Substitutions in a nanobody against a RelE/StbE family toxin

The target is an addiction module toxin of the RelE/StbE family, from Gammaproteobacteria incertae sedis.

Target sequence: MAWKIKFSARLKKDFRRIGAQQLLKIKAYLEKVKALDNPRKLGKPLKSRFKGLWRYRVGDYRLVCEIQDQDLIVLVVRVASRKEVYNR

Starting nanobody, numbered sequentially along its chain: QVQLQESGGGLVQAGESLRLSCAASGGTSSLKNMGWFRQAPGKEREFVASINFYPDVPYAMDFVKGRFTISRDNSKNTLYLQMNSLKPEDTAVYYCAATREVGLATRVSEYDYWGQGTQVTVSS

The predicted pose of the binder on its target:
Amino acid sequence: MAWKIKFSARLKKDFRRIGAQQLLKIKAYLEKVKALDNPRKLGKPLKSRFKGLWRYRVGDYRLVCEIQDQDLIVLVVRVASRKEVYNR
Amino acid sequence: QVQLQESGGGLVQAGESLRLSCAASGGTSSLKNMGWFRQAPGKEREFVASINFYPDVPYAMDFVKGRFTISRDNSKNTLYLQMNSLKPEDTAVYYCAATREVGLATRVSEYDYWGQGTQVTVSS
Repeated sequence: MAWKIKFSARLKKDFRRIGAQQLLKIKAYLEKVKALDNPRKLGKPLKSRFKGLWRYRVGDYRLVCEIQDQDLIVLVVRVASRKEVYNR
Repeated sequence: QVQLQESGGGLVQAGESLRLSCAASGGTSSLKNMGWFRQAPGKEREFVASINFYPDVPYAMDFVKGRFTISRDNSKNTLYLQMNSLKPEDTAVYYCAATREVGLATRVSEYDYWGQGTQVTVSS
């Protein structure tokens, strides 16, 4: 089983606001997720208005993902700091 | 129509350094990732390092971490692999690869375009 990590179109804007060192840590974390037989062995499900999405934590950042089991894709929808994820 | 051409391979002694270059041309605006793979005699092609575009974020495998550095010159559409502290085990044909996939592409199957390869030989 070979999971893929894909980035949504929105992530380009998120990546602009994140420093290079933090992006490297985020990619290293995502490679760990990519290597798992089950991407849900890390992270936690989100609740309420984010129901159905999955969350990974990398330092002060949160990776909001959609896990597409049929296609074996972890789609990273948003990467944001703890403040930004919960603020409008 | 994307074309990749590697250069900079050759014969070096263990412990020396070498810099590989990969010139990209044709339809390159659609590319989202470029990387380096290598293939030693009798082995399968393996991922070495890649860099995502916009922003440029490098990633390299643990077996070369600290020794190899991937970088890109946006103005020249050129990808580099700086290889320091070379070992005989690094002997391989090195391939430049590129993909339109938006994501973390680290497998051969995830890359759309390939160069012809450049031989790197490290003698003891």

All structures and effects on binding described here are computed, not measured.

1. The starting design is the first template. In its CDR3, V102 and L104 pair backbone to backbone with target strand residues F7 and I5, while R107 lies against target A2 and K34. Are V102L, L104V and R107S together predicted to enhance affinity, reduce it or be neutral? Result: Strongly affinity-reducing. No reliable binding pose emerges. Reshaping both strand-pairing residues while removing the arginine may disrupt the loop's fit, though their effects cannot be separated.

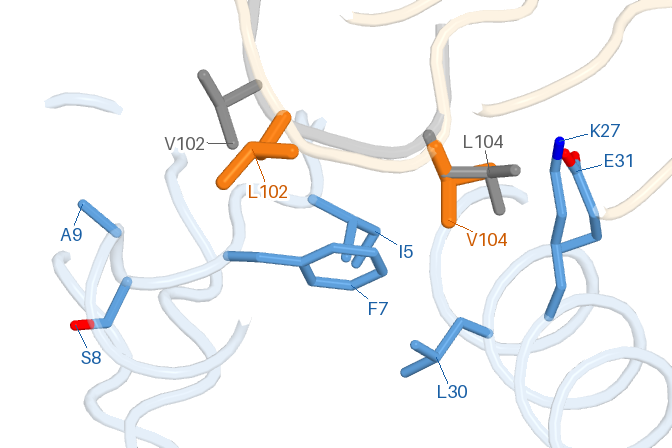
L104V and V102L near target I5, F7 and L30, with old side chains gray, new ones orange and target residues blue. Each close-up shows one of several predicted models, with close polar atoms joined by dashes; a bond that most other predictions lack is treated as absent in the text.

2. N52 in CDR2 grazes target F7 and K27. In CDR3, E101 forms a salt bridge with target K4, and G103 brushes the target strand. Which direction does predicted binding move with N52S, E101R and G103A? Result: Sharply downward. The model cannot place the binder with confidence. Reversing the charge beside a lysine is one plausible cause, and crowding the strand with a methyl group is another.

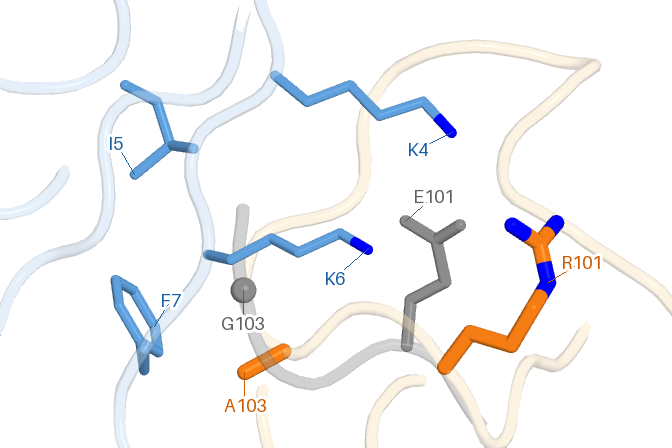
G103A and E101R, overlaid on the template's pose, near target K4, I5, K6 and F7.

3. V102 rests on target F7, R107 hydrogen-bonds to the backbone of target W3, and E110 pairs with target K34. How do V102W, R107Y and E110D look for modelled binding? Result: Very poor, with no trustworthy complex. Tryptophan may be too bulky, tyrosine lacks arginine's hydrogen-bonding tip, and aspartate has less reach than glutamate. Any of these could contribute.

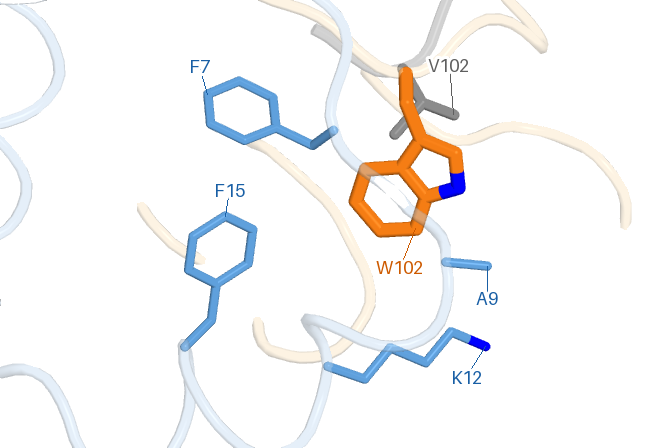
V102W near target F7, A9, K12 and F15.

4. Y59 in CDR2 lies against target A28 and E31. Is the binder predicted to be worse than the template after Y59V? Result: No, it binds about the same, and the template is kept. Valine touches target L24 and K27 instead. E101 switches its salt bridge from target K4 to K6, and L104 trades target E31 for F7. These exchanges seem to balance, suggesting that the tyrosine is dispensable.

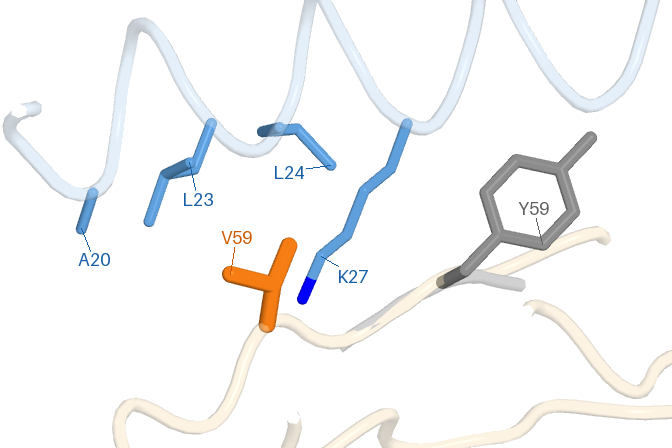
Y59V near target L23, L24 and K27, with the old binder overlaid on the new pose.

5. G103 and A105 touch the target only lightly. Between them, L104 nestles against target I5, L30 and E31, and its backbone hydrogen-bonds to target I5 and K34. Do G103R, L104S and A105G leave predicted binding unchanged? Result: No, it falls steeply, and no dependable pose remains. Serine probably cannot fill leucine's hydrophobic site, and arginine adds bulk and positive charge beside a lysine-bearing strand.

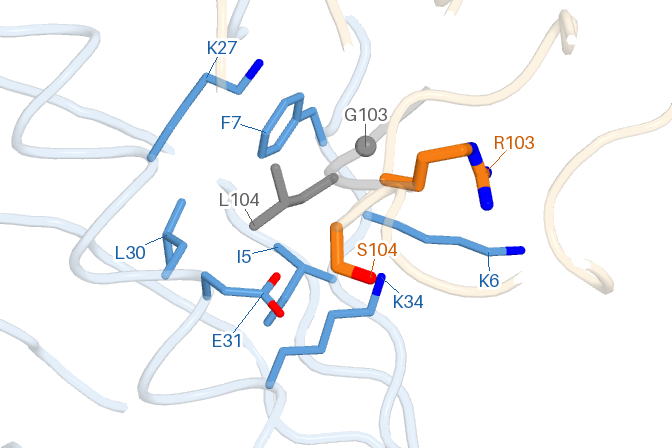
L104S and G103R, overlaid on the template's pose, near target I5, K6, F7 and L30.

6. P55 in CDR2 contacts target F15, Y59 contacts target A28 and E31, and A105 in CDR3 just reaches target K34. Would you class P55L, Y59D and A105F together as affinity-enhancing, affinity-reducing or neutral in the model? Result: Affinity-enhancing, and this variant becomes the template. L55 keeps the contact with F15, D59 has no lasting partner, and F105 lies across target K4 and K6. E101 now bridges to both lysines, E110 gains contact with K4 and Y54 with target A9, while T106 leaves E31. An aromatic ring covering the lysines' hydrocarbon stems is a plausible benefit, but no single substitution can be credited.

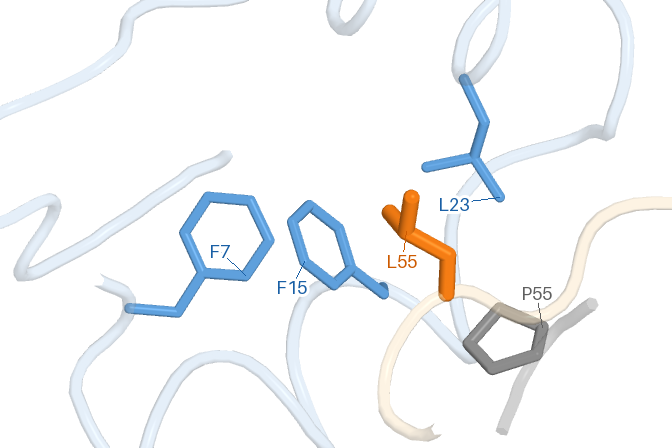
P55L near target F7, F15 and L23.

7. Y54 in CDR2 now touches target F7, A9, K12 and F15, D56 has no consistent contact, and E101 pairs with target K4 and K6. Which way does computed binding move with Y54L, D56Y and E101I? Result: Far downward, leaving no credible pose. Isoleucine cannot form either salt bridge, which may matter, although the CDR2 substitutions could also be responsible.

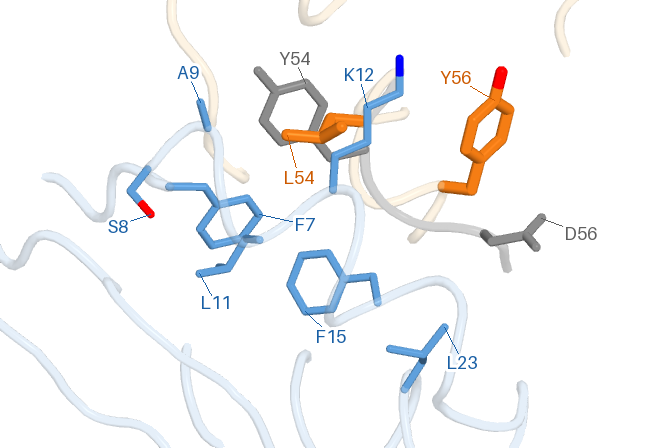
Y54L and D56Y, overlaid on the template's pose, near target F7, A9, K12 and F15.

8. Y54 spans target F7 on the strand and A9, K12 and F15 on the adjoining helix. How does Y54F, which removes only its hydroxyl, look for predicted binding? Result: Poor; binding deteriorates. Phenylalanine keeps A9 and K12 but loses F7 and F15. The hydroxyl may help seat a ring in this pose, though no hydrogen bond to the target accounts for the difference.

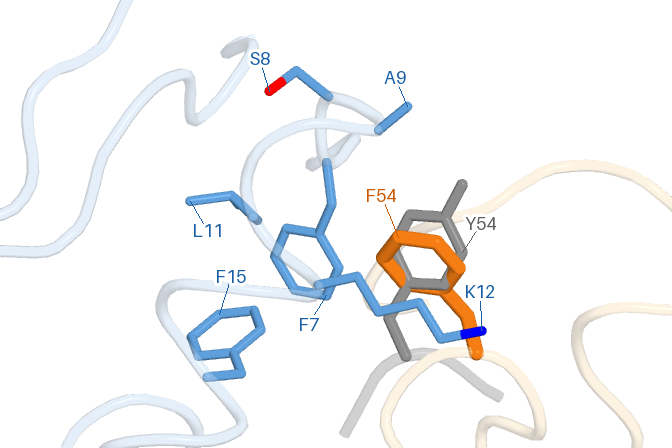
Y54F near target F7, A9, K12 and F15.

9. T106 in CDR3 hydrogen-bonds to K34 on a target helix. Does T106Q make this a worse binder than the template in the model? Result: Yes, it binds worse. Glutamine only skims target E31 and K34, and a new salt bridge from D59 to target K27 does not compensate. Threonine's short side chain probably holds its hydroxyl where the lysine can use it.

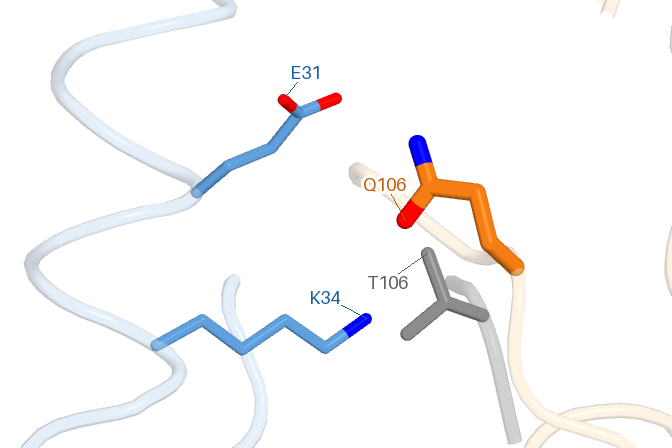
T106Q near target E31 and K34.

10. N52 rests on target F7, Y54 on target F7, A9, K12 and F15, and F105 on target K4 and K6. Is predicted binding unchanged by N52E, Y54L and F105L? Result: No, it drops greatly. E52 still meets F7, but L54 retains only K12. L105 leaves both lysines and merely brushes target I5 and K34, while E101 loses its bridge to K4. The weakened hold on the strand may explain part of the decline.

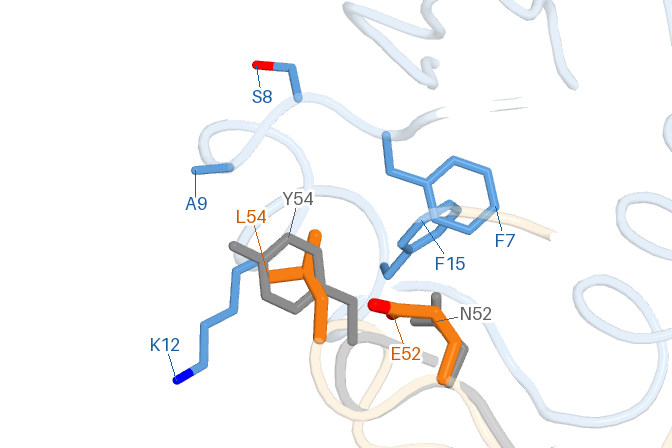
Y54L and N52E near target F7, A9, K12 and F15.

11. Y54G removes the side chain that touches target F7, A9, K12 and F15. Is its predicted effect affinity-enhancing, affinity-reducing or neutral? Result: Affinity-enhancing, and it is carried forward as the template. Glycine makes no stable contact, but the pose shifts. L55 moves from target F15 to A9, and D56 settles against target K12, forming a salt bridge. Glycine's small size and flexibility probably allow an arrangement that phenylalanine, which also keeps a bulky ring here, does not.

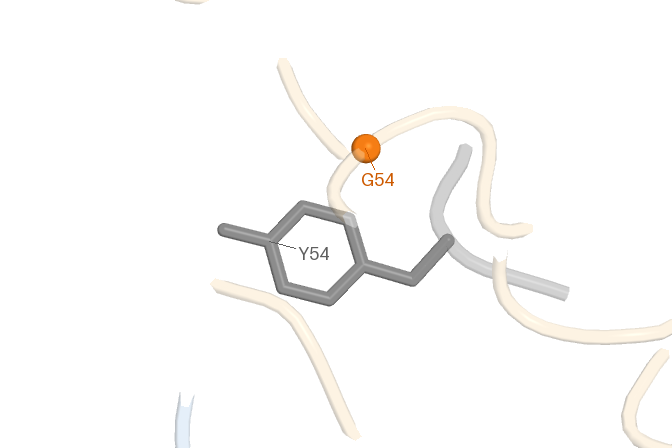
Y54G with the old binder overlaid on the new pose, and no target residue near enough to draw.

12. In this template, P58 of CDR2 sits against target helix residues F15 and L23. Which direction does modelled binding take with P58N? Result: Steeply downward, with no convincing pose. Proline offers a nonpolar ring and a constrained backbone, and polar, more flexible asparagine probably replaces neither at this hydrophobic patch.

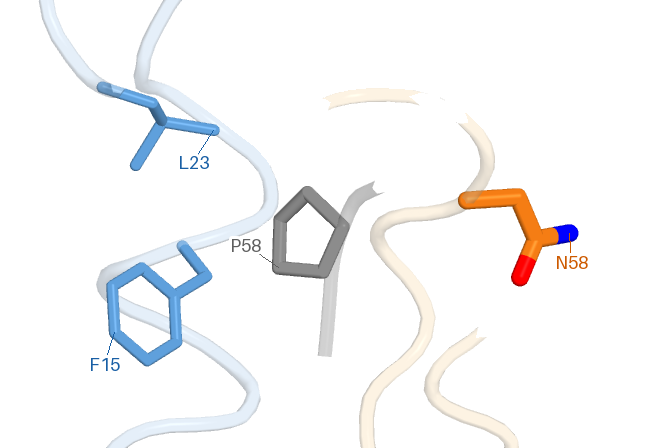
P58N near target F15 and L23.

13. E101 and F105 both engage target K4 and K6, while E110 touches K4 and forms a salt bridge with target K34. How do E101L, F105V and E110D look for predicted binding? Result: Very poor; the model finds no secure placement. Removing one acid, shortening another and losing the ring probably leaves these lysines without good partners, though each substitution's share is unknown.

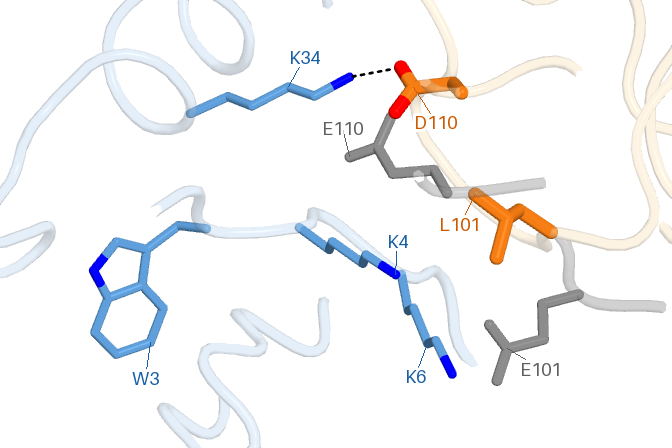
E101L and E110D near target K4, K6 and K34.

14. V102 pairs with target F7, F105 covers target K4 and K6, and R107 hydrogen-bonds to the backbone of target W3 and K34. Is the binder expected to be worse than the template after V102I, F105W and R107L? Result: Yes, much worse, and its position becomes uncertain. The first two substitutions add bulk along the strand, while leucine cannot make arginine's side-chain hydrogen bonds. Either effect could be costly.

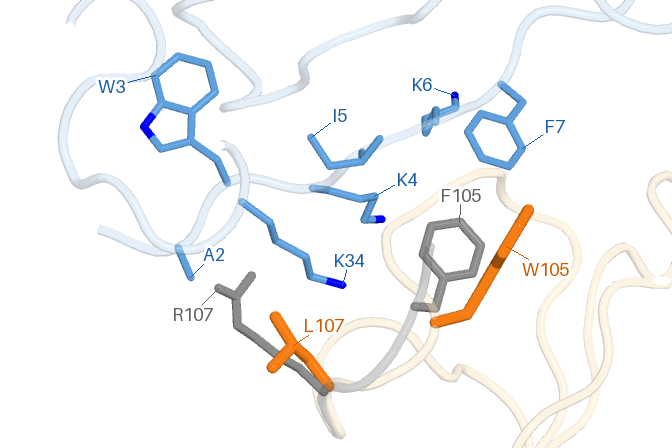
R107L and F105W, overlaid on the template's pose, near target A2, W3, K4, K6 and K34.

15. Besides its hydrogen bonds, R107 leans on target A2 and K34, placing its positive charge close to that lysine's. Does R107A leave computed binding unchanged? Result: No, it goes far down. Alanine hardly reaches K34, and CDR2 suffers too: L55 loses target A9, and P58 loses target F15 and L23. The arginine appears to anchor the wider interface, outweighing any repulsion.

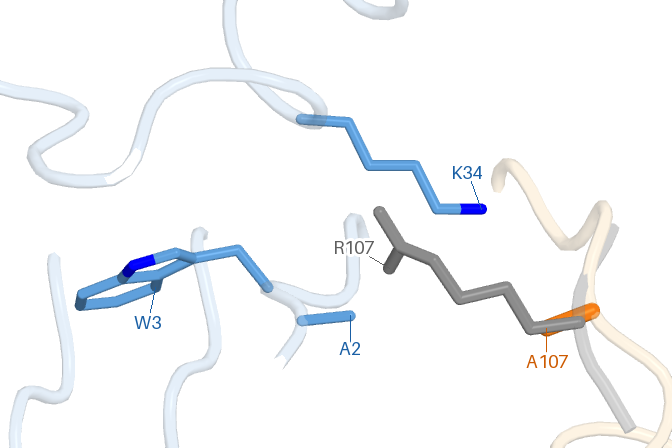
R107A near target A2, W3 and K34.

16. In CDR2, L55 touches target A9, V57 touches target F7, and P58 touches target F15 and L23. How would you classify the predicted effect of L55Q, V57P and P58E on affinity? Result: Strongly affinity-reducing. The binder adopts a different pose in which none of the three holds a contact. Polar side chains probably suit this nonpolar surface badly, and moving the proline may reshape the loop.

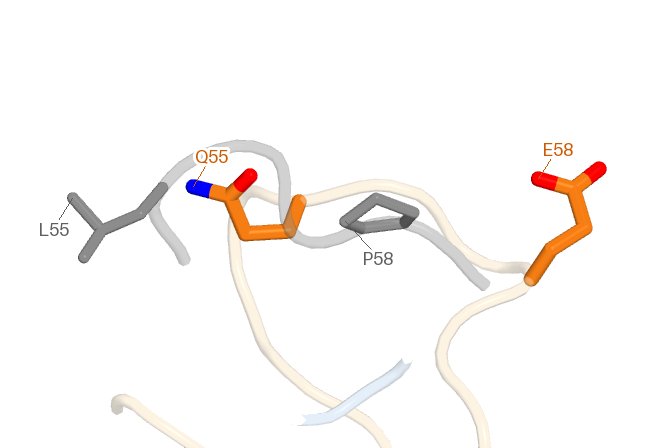
L55Q and P58E with the old binder overlaid on the new pose, and no target residue near enough to draw.

17. L55 meets target A9, G103 skirts the target strand, and L104 fits among target I5, F7, K27 and L30. Which direction does predicted binding move with L55I, G103A and L104V? Result: Sharply downward, without a reliable complex. These substitutions look conservative, but valine may fall short of leucine's contacts and alanine may crowd the strand. Neither is tested alone.

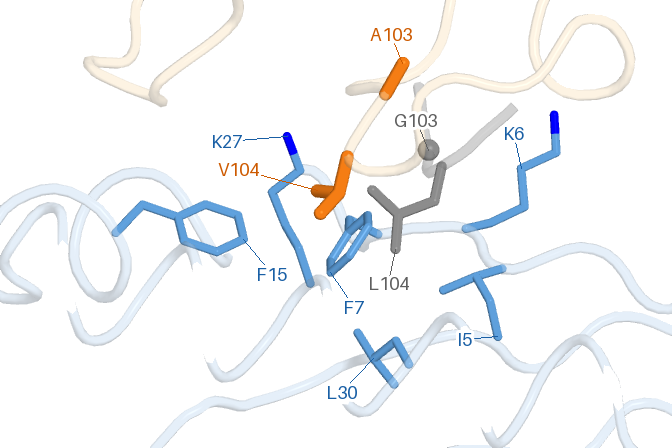
L104V and G103A near target I5, F7, K27 and L30.

18. G103 lies between the two strand-pairing residues, only lightly touching target I5, K6 and F7. How does G103K look for modelled binding? Result: Very poor, with no well-defined pose. Variants containing alanine or arginine here also fare badly, so charge need not be the whole reason. The position may lack room for a side chain or need a backbone shape that favors glycine.

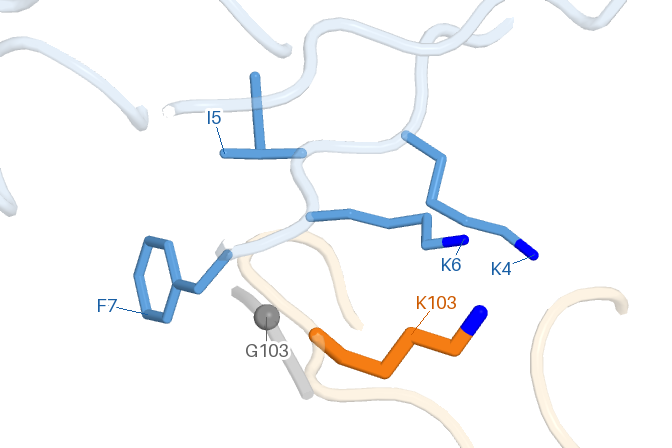
G103K, overlaid on the template's pose, near target K4, I5, K6 and F7.

The best design is the template from trial 11, which carries Y54G, P55L, Y59D and A105F and is predicted to bind far better than the starting nanobody.

Final sequence: QVQLQESGGGLVQAGESLRLSCAASGGTSSLKNMGWFRQAPGKEREFVASINFGLDVPDAMDFVKGRFTISRDNSKNTLYLQMNSLKPEDTAVYYCAATREVGLFTRVSEYDYWGQGTQVTVSS

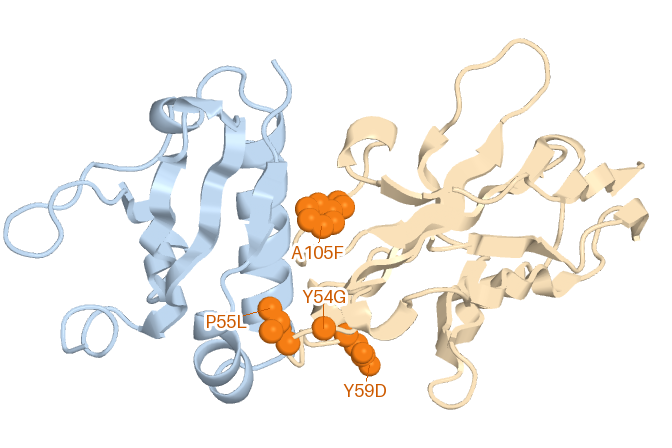
The final complex, with the target pale blue, the binder pale orange and side chains that differ from the start as orange spheres.

The predictions favor a CDR3 that pairs with the target's strand through V102 and L104, with glycine between them and the leucine reaching target I5, F7, K27 and L30. Around target K4, K6 and K34, they favor glutamates at binder positions 101 and 110 and phenylalanine at 105. Single substitutions directly support G103, the short hydrogen-bonding T106 and the long, backbone-binding R107. The evidence for the other CDR3 side chains comes from contacts and combined substitutions.

In CDR2, the model prefers glycine at 54, an acid at 56 facing target K12, and nonpolar L55, V57 and especially P58 against target A9, F7, F15 and L23. Position 59 seems tolerant. Framework residues A60 to F63 extend the interface over target L23, L24, K27 and E31, but are untested. The predictions argue against adding a side chain at 103, trimming R107, replacing T106 with glutamine, stripping acids from beside the lysines, or putting polar residues against the patch formed by target F15 and L23.